Interviewer: The target is an HxlR family transcriptional regulator from the Terrabacteria group.

Target sequence: MTGRWGALIIAALVPGPVRFSGLHRQIGGISQKMLSQYLKSLVRYGLVERLVEPTVPPQVTYRLTPLGRSLAEQLCALLGWFGANTAELEAARQRHDATDSPSR

Starting binder sequence: SPSPEARALGKRIEKFAKYIEDLDEKGEATIEELFPKILEFLKKDLGVPDSELAKMAKEMKGFAKHEFIAKIALYFLILFLEKIAKALQ

Predicted complex (target, then binder):
């Protein structure tokens, strides 16, 4: 299970920036300690950045860096055949039986 | 509703994803050993064309240079397989 956390965090950040509490809520089963540890690693590797928003009180959010977004895009390209063929796989399933598009 | 064939395929994908995750979590296989197992499954059980497998193999080789990044790529594949399995069931 612990091997999943990096992938789940990156997936959760694809649509846009998310607060720590939002990530904790979206990623079922992760502890706050583990989420913090994985976010620190993703920041250290330059895949995620931590943003302190100038609100009152200040709010901390996380987002993909350009490198992190490029990694997510490469992983989506790896899965692009499935993305392009998902509608066909679903249609075949409905008939009796199934990517690619590039996904972002 | 899914056909019996789709549900059976979903069960095979689910079992395979679990098998790969268990090998990784137990430390019984390296990522360099796990990626070829995934490619073979995609070919034989999901019918992924050889041209797409070659693209995937090239990307996986690039990711393998960095263990942390390779682990992320591995779990992206596992999560994607689980999503497909769920949709077929």
């Amino acid at each position: 299970m612990t091997g999943r956390w990096g992938a789940l965090i990156i997936a959760a950040l694809v649509p846009g920036p998310v607060r720590f509490s939002g990530l904790h809520r979206q990623i079922g089963g992760i502890s706050q300690k583990m989420l913090s540890q994985y976010l620190k690693s993703l920041v250290r590797y330059g895949l995620v950045e931590r943003l302190v928003e100038p609100t009152v009180p200040p709010q901390v959010t996380y987002r993909l860096t350009p490198l992190g977004r490029s990694l997510a895009e490469q992983l989506c390209a790896l899965l692009g055949w499935f993305g392009a063929n998902t509608a066909e796989l679903e249609a075949a399933r409905q008939r009796h039986d199934a990517t690619d598009s590039p996904s972002r | 509703s899914p056909s019996p064939e789709a549900r059976a395929l979903g069960k095979r994908i689910e079992k395979f994803a679990k098998y790969i995750e268990d090998l990784d979590e137990k430390g019984e296989a390296t990522i360099e050993e796990l990626f070829p197992k995934i490619l073979e499954f995609l070919k034989k059980d999901l019918g992924v064309p050889d041209s797409e497998l070659a693209k995937m193999a090239k990307e996986m080789k690039g990711f393998a240079k960095h263990e942390f990044i390779a682990k992320i790529a591995l779990y992206f594949l596992i999560l994607f397989l689980e999503k497909i399995a769920k949709a077929l069931q």

Designer: All the structures and binding outcomes here are computational estimates, and none has been measured.

Interviewer: What does L42F do in the binder?

Designer: Predicted binding is stronger, so this design becomes the parent, the best so far, on which further substitutions are made. Leucine and phenylalanine both reach from helix 2 to target F82, and the aromatic ring plausibly makes the better partner. Elsewhere, binder F76 loses touch with target I10.

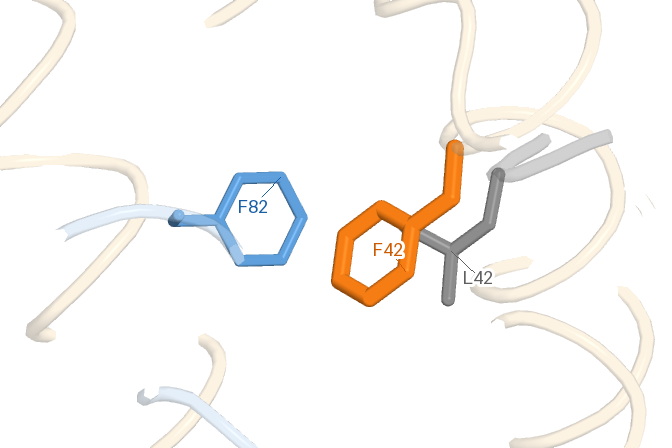
Binder L42F beside target F82, with the old side chain gray, the new one orange and the target's residues blue. The close-ups each come from a single predicted structure, whose polar contacts are dashed; only those that persist from model to model count as bonds in the text.

Interviewer: How does F76W fare?

Designer: It makes predicted binding much weaker. In the parent, F76 on helix 4 rests against target A7 and L75. With tryptophan, the binder cannot be placed reliably on the target, so there are no new contacts to explain the drop.

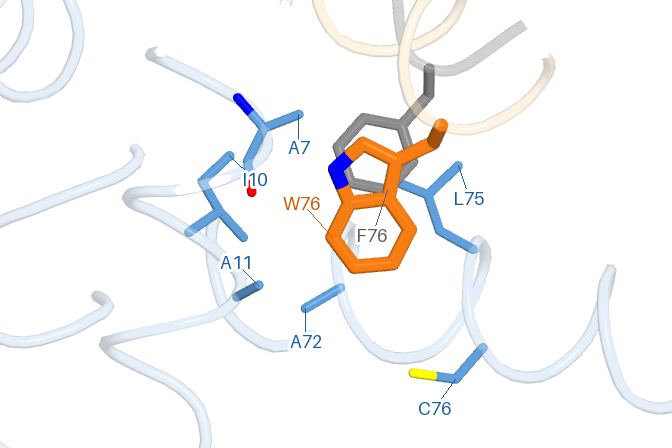
Binder F76W among target A7, I10, A11 and L75.

Interviewer: And E52S+F76W+F80G?

Designer: Predicted binding is again far weaker, with no dependable placement. Binder E52 on helix 3 normally meets target W81, while on helix 4, F76 meets target A7 and L75, and F80 covers target L79 and F82. Glycine removes a ring and tends to destabilize helices, but F76W alone already does badly in this parent, so the other substitutions' effects are unknown.

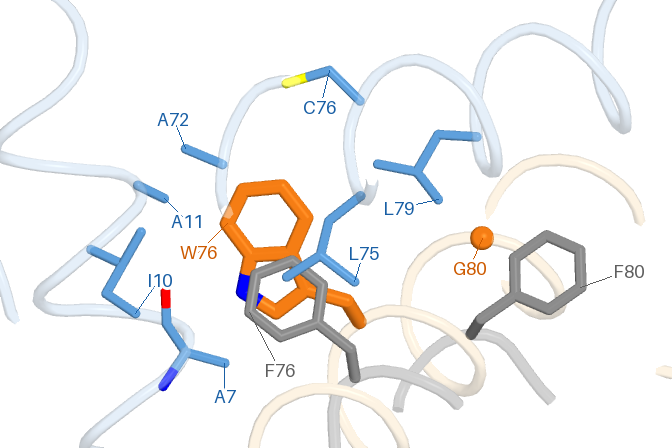
Binder F76W and F80G near target A7, I10, L75 and L79.

Interviewer: What happens with E59Y?

Designer: The design is predicted to bind much more weakly. E59 on helix 3 lies against target L78, presumably through the carbon part of its side chain. A stiff aromatic ring may fit there less easily than a flexible chain, though the modelled complex is too uncertain to show it.

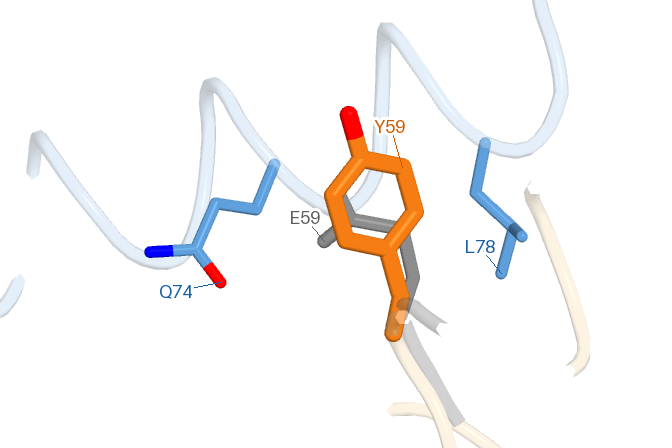
Binder E59Y, laid onto the parent's pose, beside target Q74 and L78.

Interviewer: What about H66N?

Designer: Predicted binding strengthens, and the parent now carries L42F+H66N. The histidine sits in a binder loop without any consistent target contact, and asparagine only grazes target Y45. That hardly explains the gain. Asparagine often suits turns, so it may help the loop leading into helix 4.

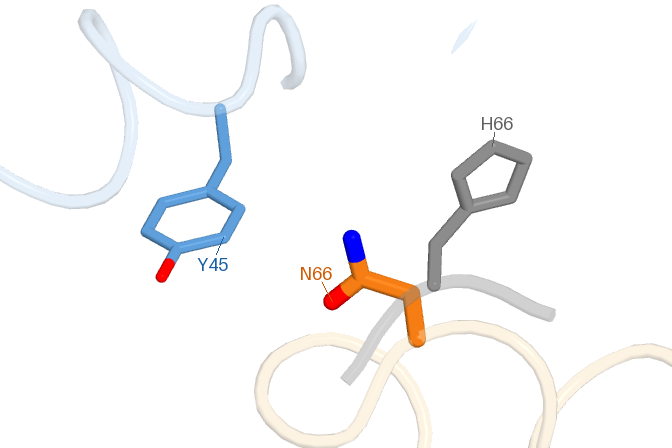
Binder H66N next to target Y45.

Interviewer: How does F63S compare with that parent?

Designer: It is far weaker in predicted binding. F63 on helix 3 leans on target Q74 and L75, whereas the serine design finds no convincing position. A small polar side chain probably cannot cover that stretch of target helix as the ring does.

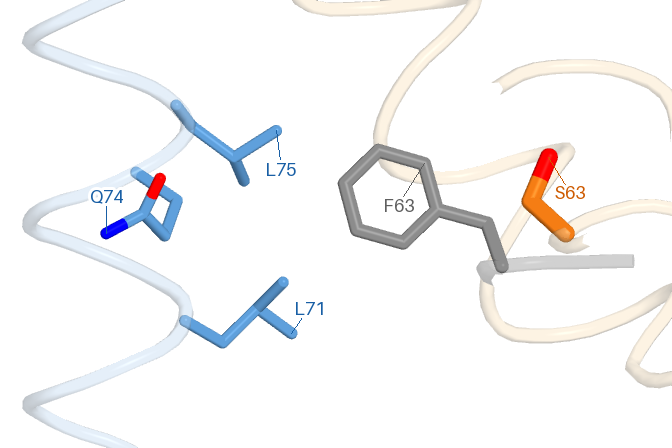
Binder F63S facing target L71, Q74 and L75.

Interviewer: What comes of E21Q+K44R+I69E?

Designer: Much weaker predicted binding, and an unresolved binding mode. Binder E21 on helix 1 forms a salt bridge with target R4, I69 on helix 4 contacts target L71, and K44 on helix 2 has no regular target partner. Neutralizing the glutamate could hurt, as could putting a charge against a leucine, but the effects cannot be separated.

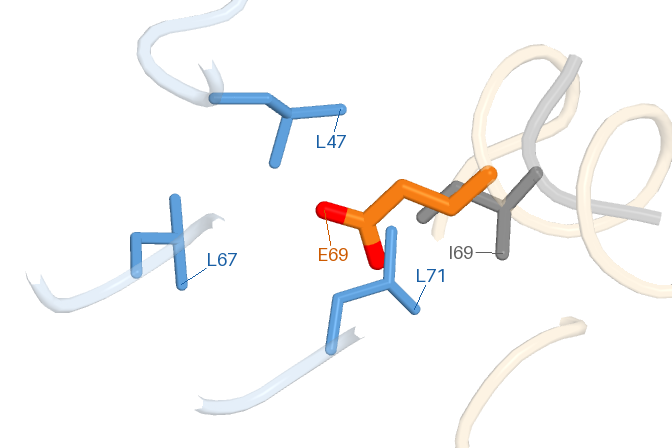
Binder I69E near target L47, L67 and L71.

Interviewer: And E21M+L46P+F76Y?

Designer: Predicted binding weakens sharply, leaving no trustworthy complex. Methionine cannot keep binder E21's salt bridge to target R4. Proline may distort helix 2, where L46 touches target F82. Tyrosine adds a hydroxyl where binder F76 now meets the nonpolar target residues A7, I10 and L75. Any of these could be responsible.

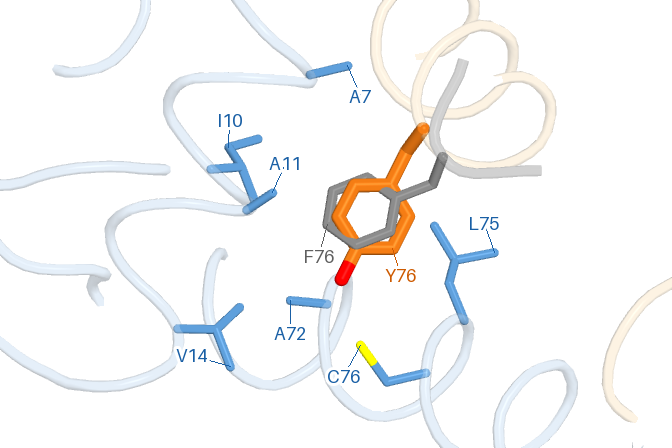
Binder F76Y among target A7, I10, A11 and L75.

Interviewer: What does L9R do?

Designer: Binding is expected to be far weaker. L9 on helix 1 has no lasting contact with the target, and the arginine design has no clear docking position, so contacts leave this unexplained. The leucine may support the binder's own fold.

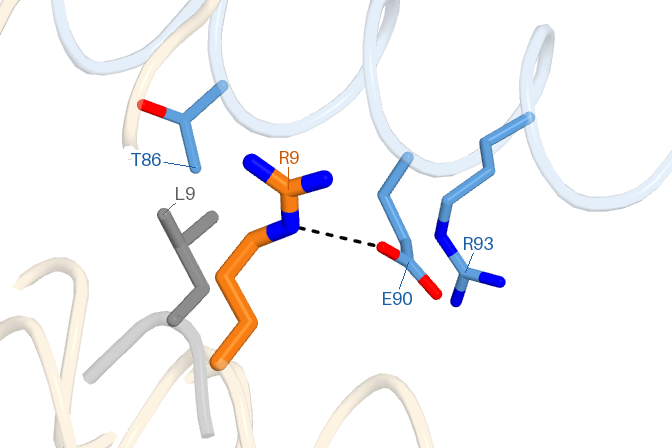
Binder L9R with target T86, E90 and R93.

Interviewer: How about I72M?

Designer: That gives much weaker predicted binding. I72 on helix 4 sits against target I10, and with methionine the binder's placement becomes doubtful. Both side chains are hydrophobic, which suggests that isoleucine's compact, branched shape matters here.

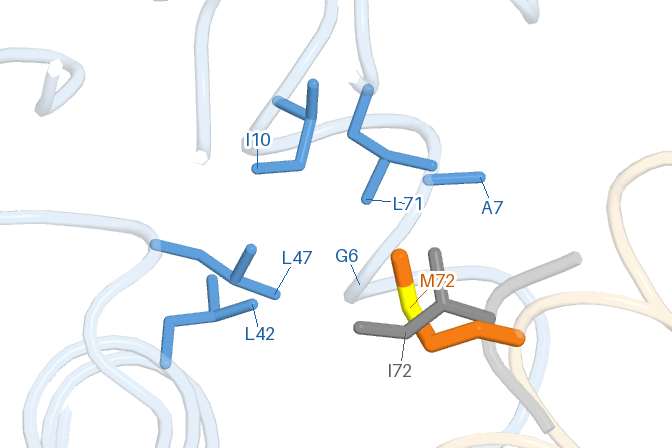
Binder I72M near target G6, A7, I10 and L71.

Interviewer: What is the result of F42W+Y75Q+F80W?

Designer: Computed binding is far weaker, and no reliable arrangement emerges. In the parent, binder F42 meets target F82, binder F80 meets target L79 and F82, and Y75 on helix 4 lies over target G3 and R4. The tryptophans might crowd each other, and glutamine gives up a flat ring, but no single substitution can be blamed.

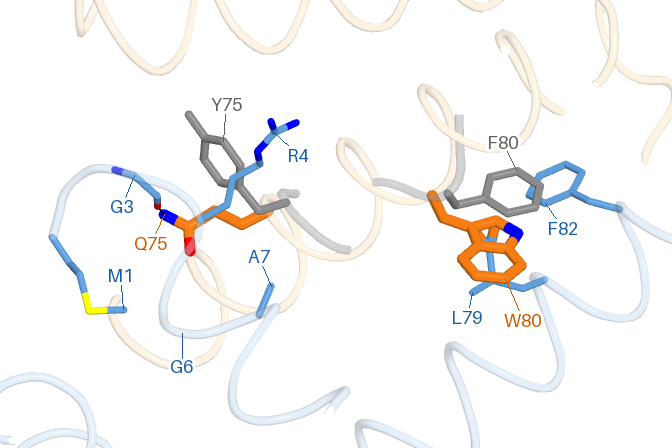
Binder Y75Q and F80W with target G3, R4, L79 and F82.

Interviewer: And L9F?

Designer: Predicted binding falls far below the parent's, again without a credible complex. Binder L9 has no steady target contact to lose, yet a hydrophobic replacement does poorly, as the charged one does. Perhaps the binder's interior needs leucine's particular size and shape.

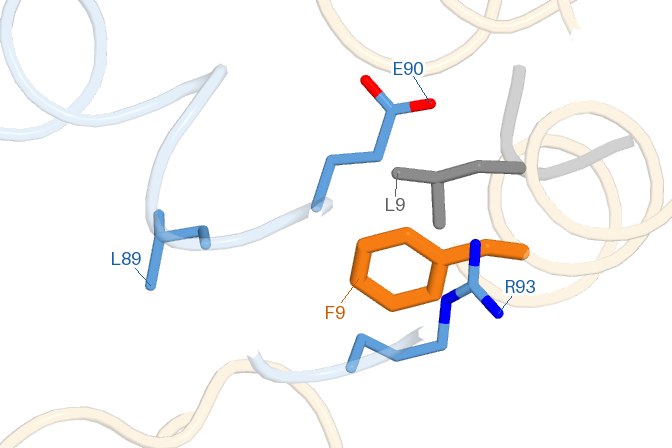
Binder L9F with target L89, E90 and R93.

Interviewer: What happens with Y75I?

Designer: It greatly weakens predicted binding. Binder Y75 covers target G3 and R4, while the isoleucine design cannot be positioned with any certainty. Glycine leaves a shallow patch on the target helix, and a flat ring probably spans that patch and the neighboring arginine better than a short, branched chain.

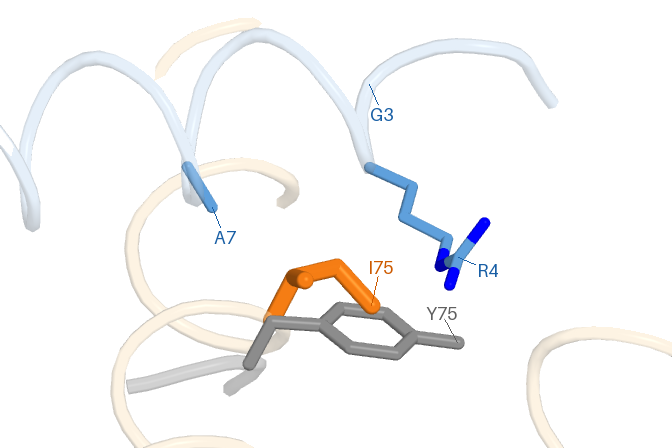
Binder Y75I beside target G3, R4 and A7.

Interviewer: How does F76M do?

Designer: Predicted binding is much weaker. Methionine keeps the ring's contacts with target A7, I10 and L75 and adds A72, while binder I72 gains target G6. However, binder I69 loses target L71, and binder I77's predecessor in the sequence, position 76, is not the only one affected, since binder L77 loses target L78. The flexible chain may seat helix 4 less well than a ring.

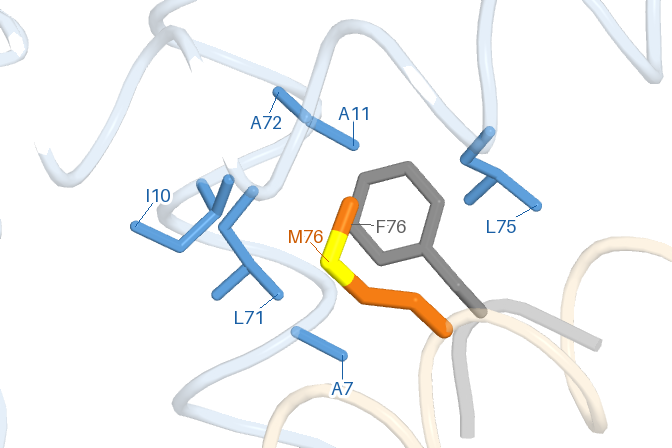
Binder F76M among target A7, I10, A72 and L75.

Interviewer: What about F42S?

Designer: Weaker predicted binding follows. Serine only brushes target F82, where phenylalanine sits snugly, and binder I72 loses target I10. Together with L42F, this suggests that the position benefits from a sizeable nonpolar surface.

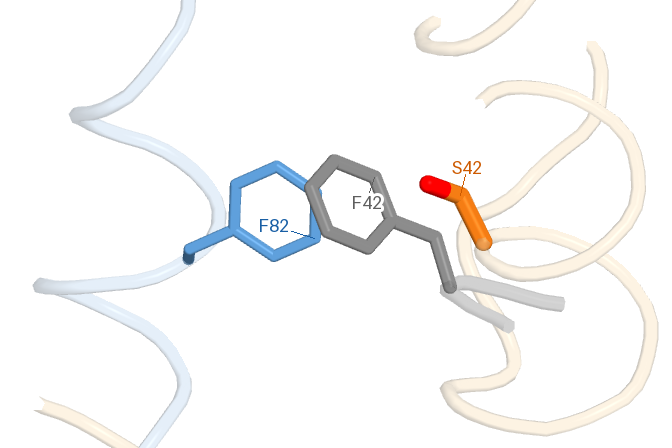
Binder F42S beside target F82.

Interviewer: And L77W?

Designer: The prediction is much weaker binding. Tryptophan on helix 4 still contacts target L78, as leucine does, but binder M56 loses target F82, and binder E5 comes close to the similarly charged target D97. The bulky ring may shift the binder into a poorer fit.

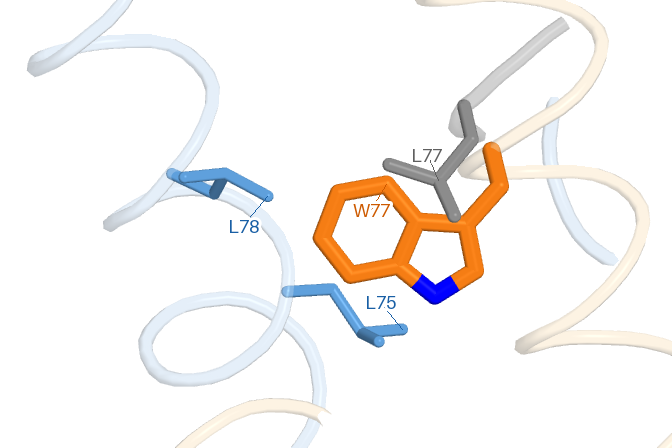
Binder L77W next to target L75 and L78.

Interviewer: What does F76W do in the present parent?

Designer: Predicted binding is stronger, making L42F+H66N+F76W the parent. Tryptophan retains target A7, I10 and L75 and also reaches A11. Binder I69 gains target L47, and binder I72 gains target L71. The larger ring seems to fill room left by the target's small alanines.

The earlier design with F76W added alone differs only in lacking H66N, so the predicted effect depends on the background. The contacts do not show why that loop residue matters so much.

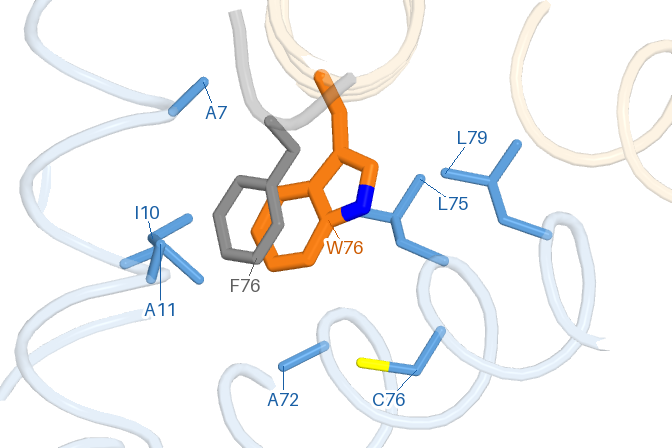
Binder F76W with target A7, I10, A11, L75 and L79.

Interviewer: How does E59R+L77I+F80Y fare?

Designer: It strengthens predicted binding, and all three substitutions are kept. Binder R59 holds glutamate's contact with target L78 and extends to A77. Binder I77 stays on target L78 but gives up the leucine's contact with L79, and binder Y80 keeps target L79 and F82. Binder I72 loses target L71. Arginine's long, flexible chain may add useful surface while the other two preserve most of the packing, but the gain belongs to the combination.

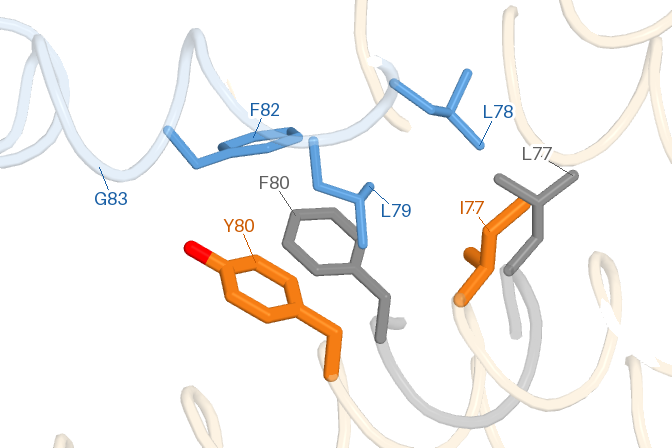
Binder F80Y and L77I beside target L78, L79, F82 and G83.

Interviewer: Which design is best overall?

Designer: The one carrying L42F+E59R+H66N+F76W+L77I+F80Y. Its predicted binding is far stronger than the starting binder's, and its interface is modelled with confidence.

Its sequence: SPSPEARALGKRIEKFAKYIEDLDEKGEATIEELFPKILEFFKKDLGVPDSELAKMAKRMKGFAKNEFIAKIALYWIILYLEKIAKALQ

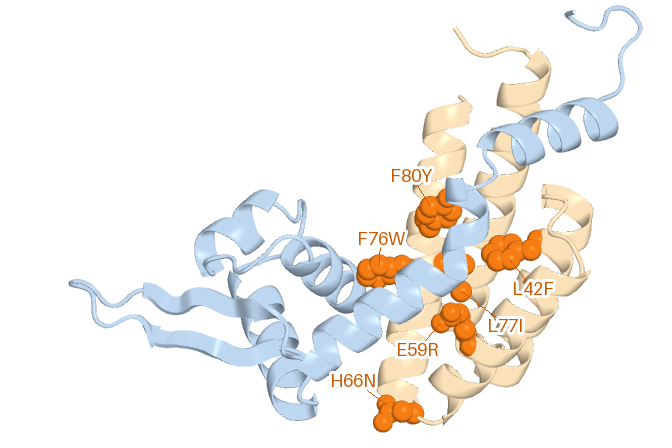
The whole final complex, with the target pale blue, the binder pale orange and the side chains that differ from the start as orange spheres.

Interviewer: What does this target want from a binder?

Designer: The predictions favor a broad hydrophobic face centered on binder helix 4. Position 76 needs an aromatic ring against target A7, I10 and L75, with tryptophan preferred when N66 is present. Binder I72 supplies a compact, branched side chain beside it, and Y75 a flat ring over target G3 and R4. Binder F63, F68 and I69 extend the cover across target Y45, L47, L71 and L75.

Around target F82, the favored design has rings at binder positions 42 and 80, supported by L46 and V48. Target L78 takes the flexible or moderately sized binder residues M56, R59, M60 and I77. Binder E21 and E82 supply salt bridges to target R4.

The predictions argue against serine at binder 42 or 63, methionine at 72 or 76, isoleucine at 75, and bulky rings at 59 or 77. They also favor keeping binder L9, even though it makes no consistent contact with the target.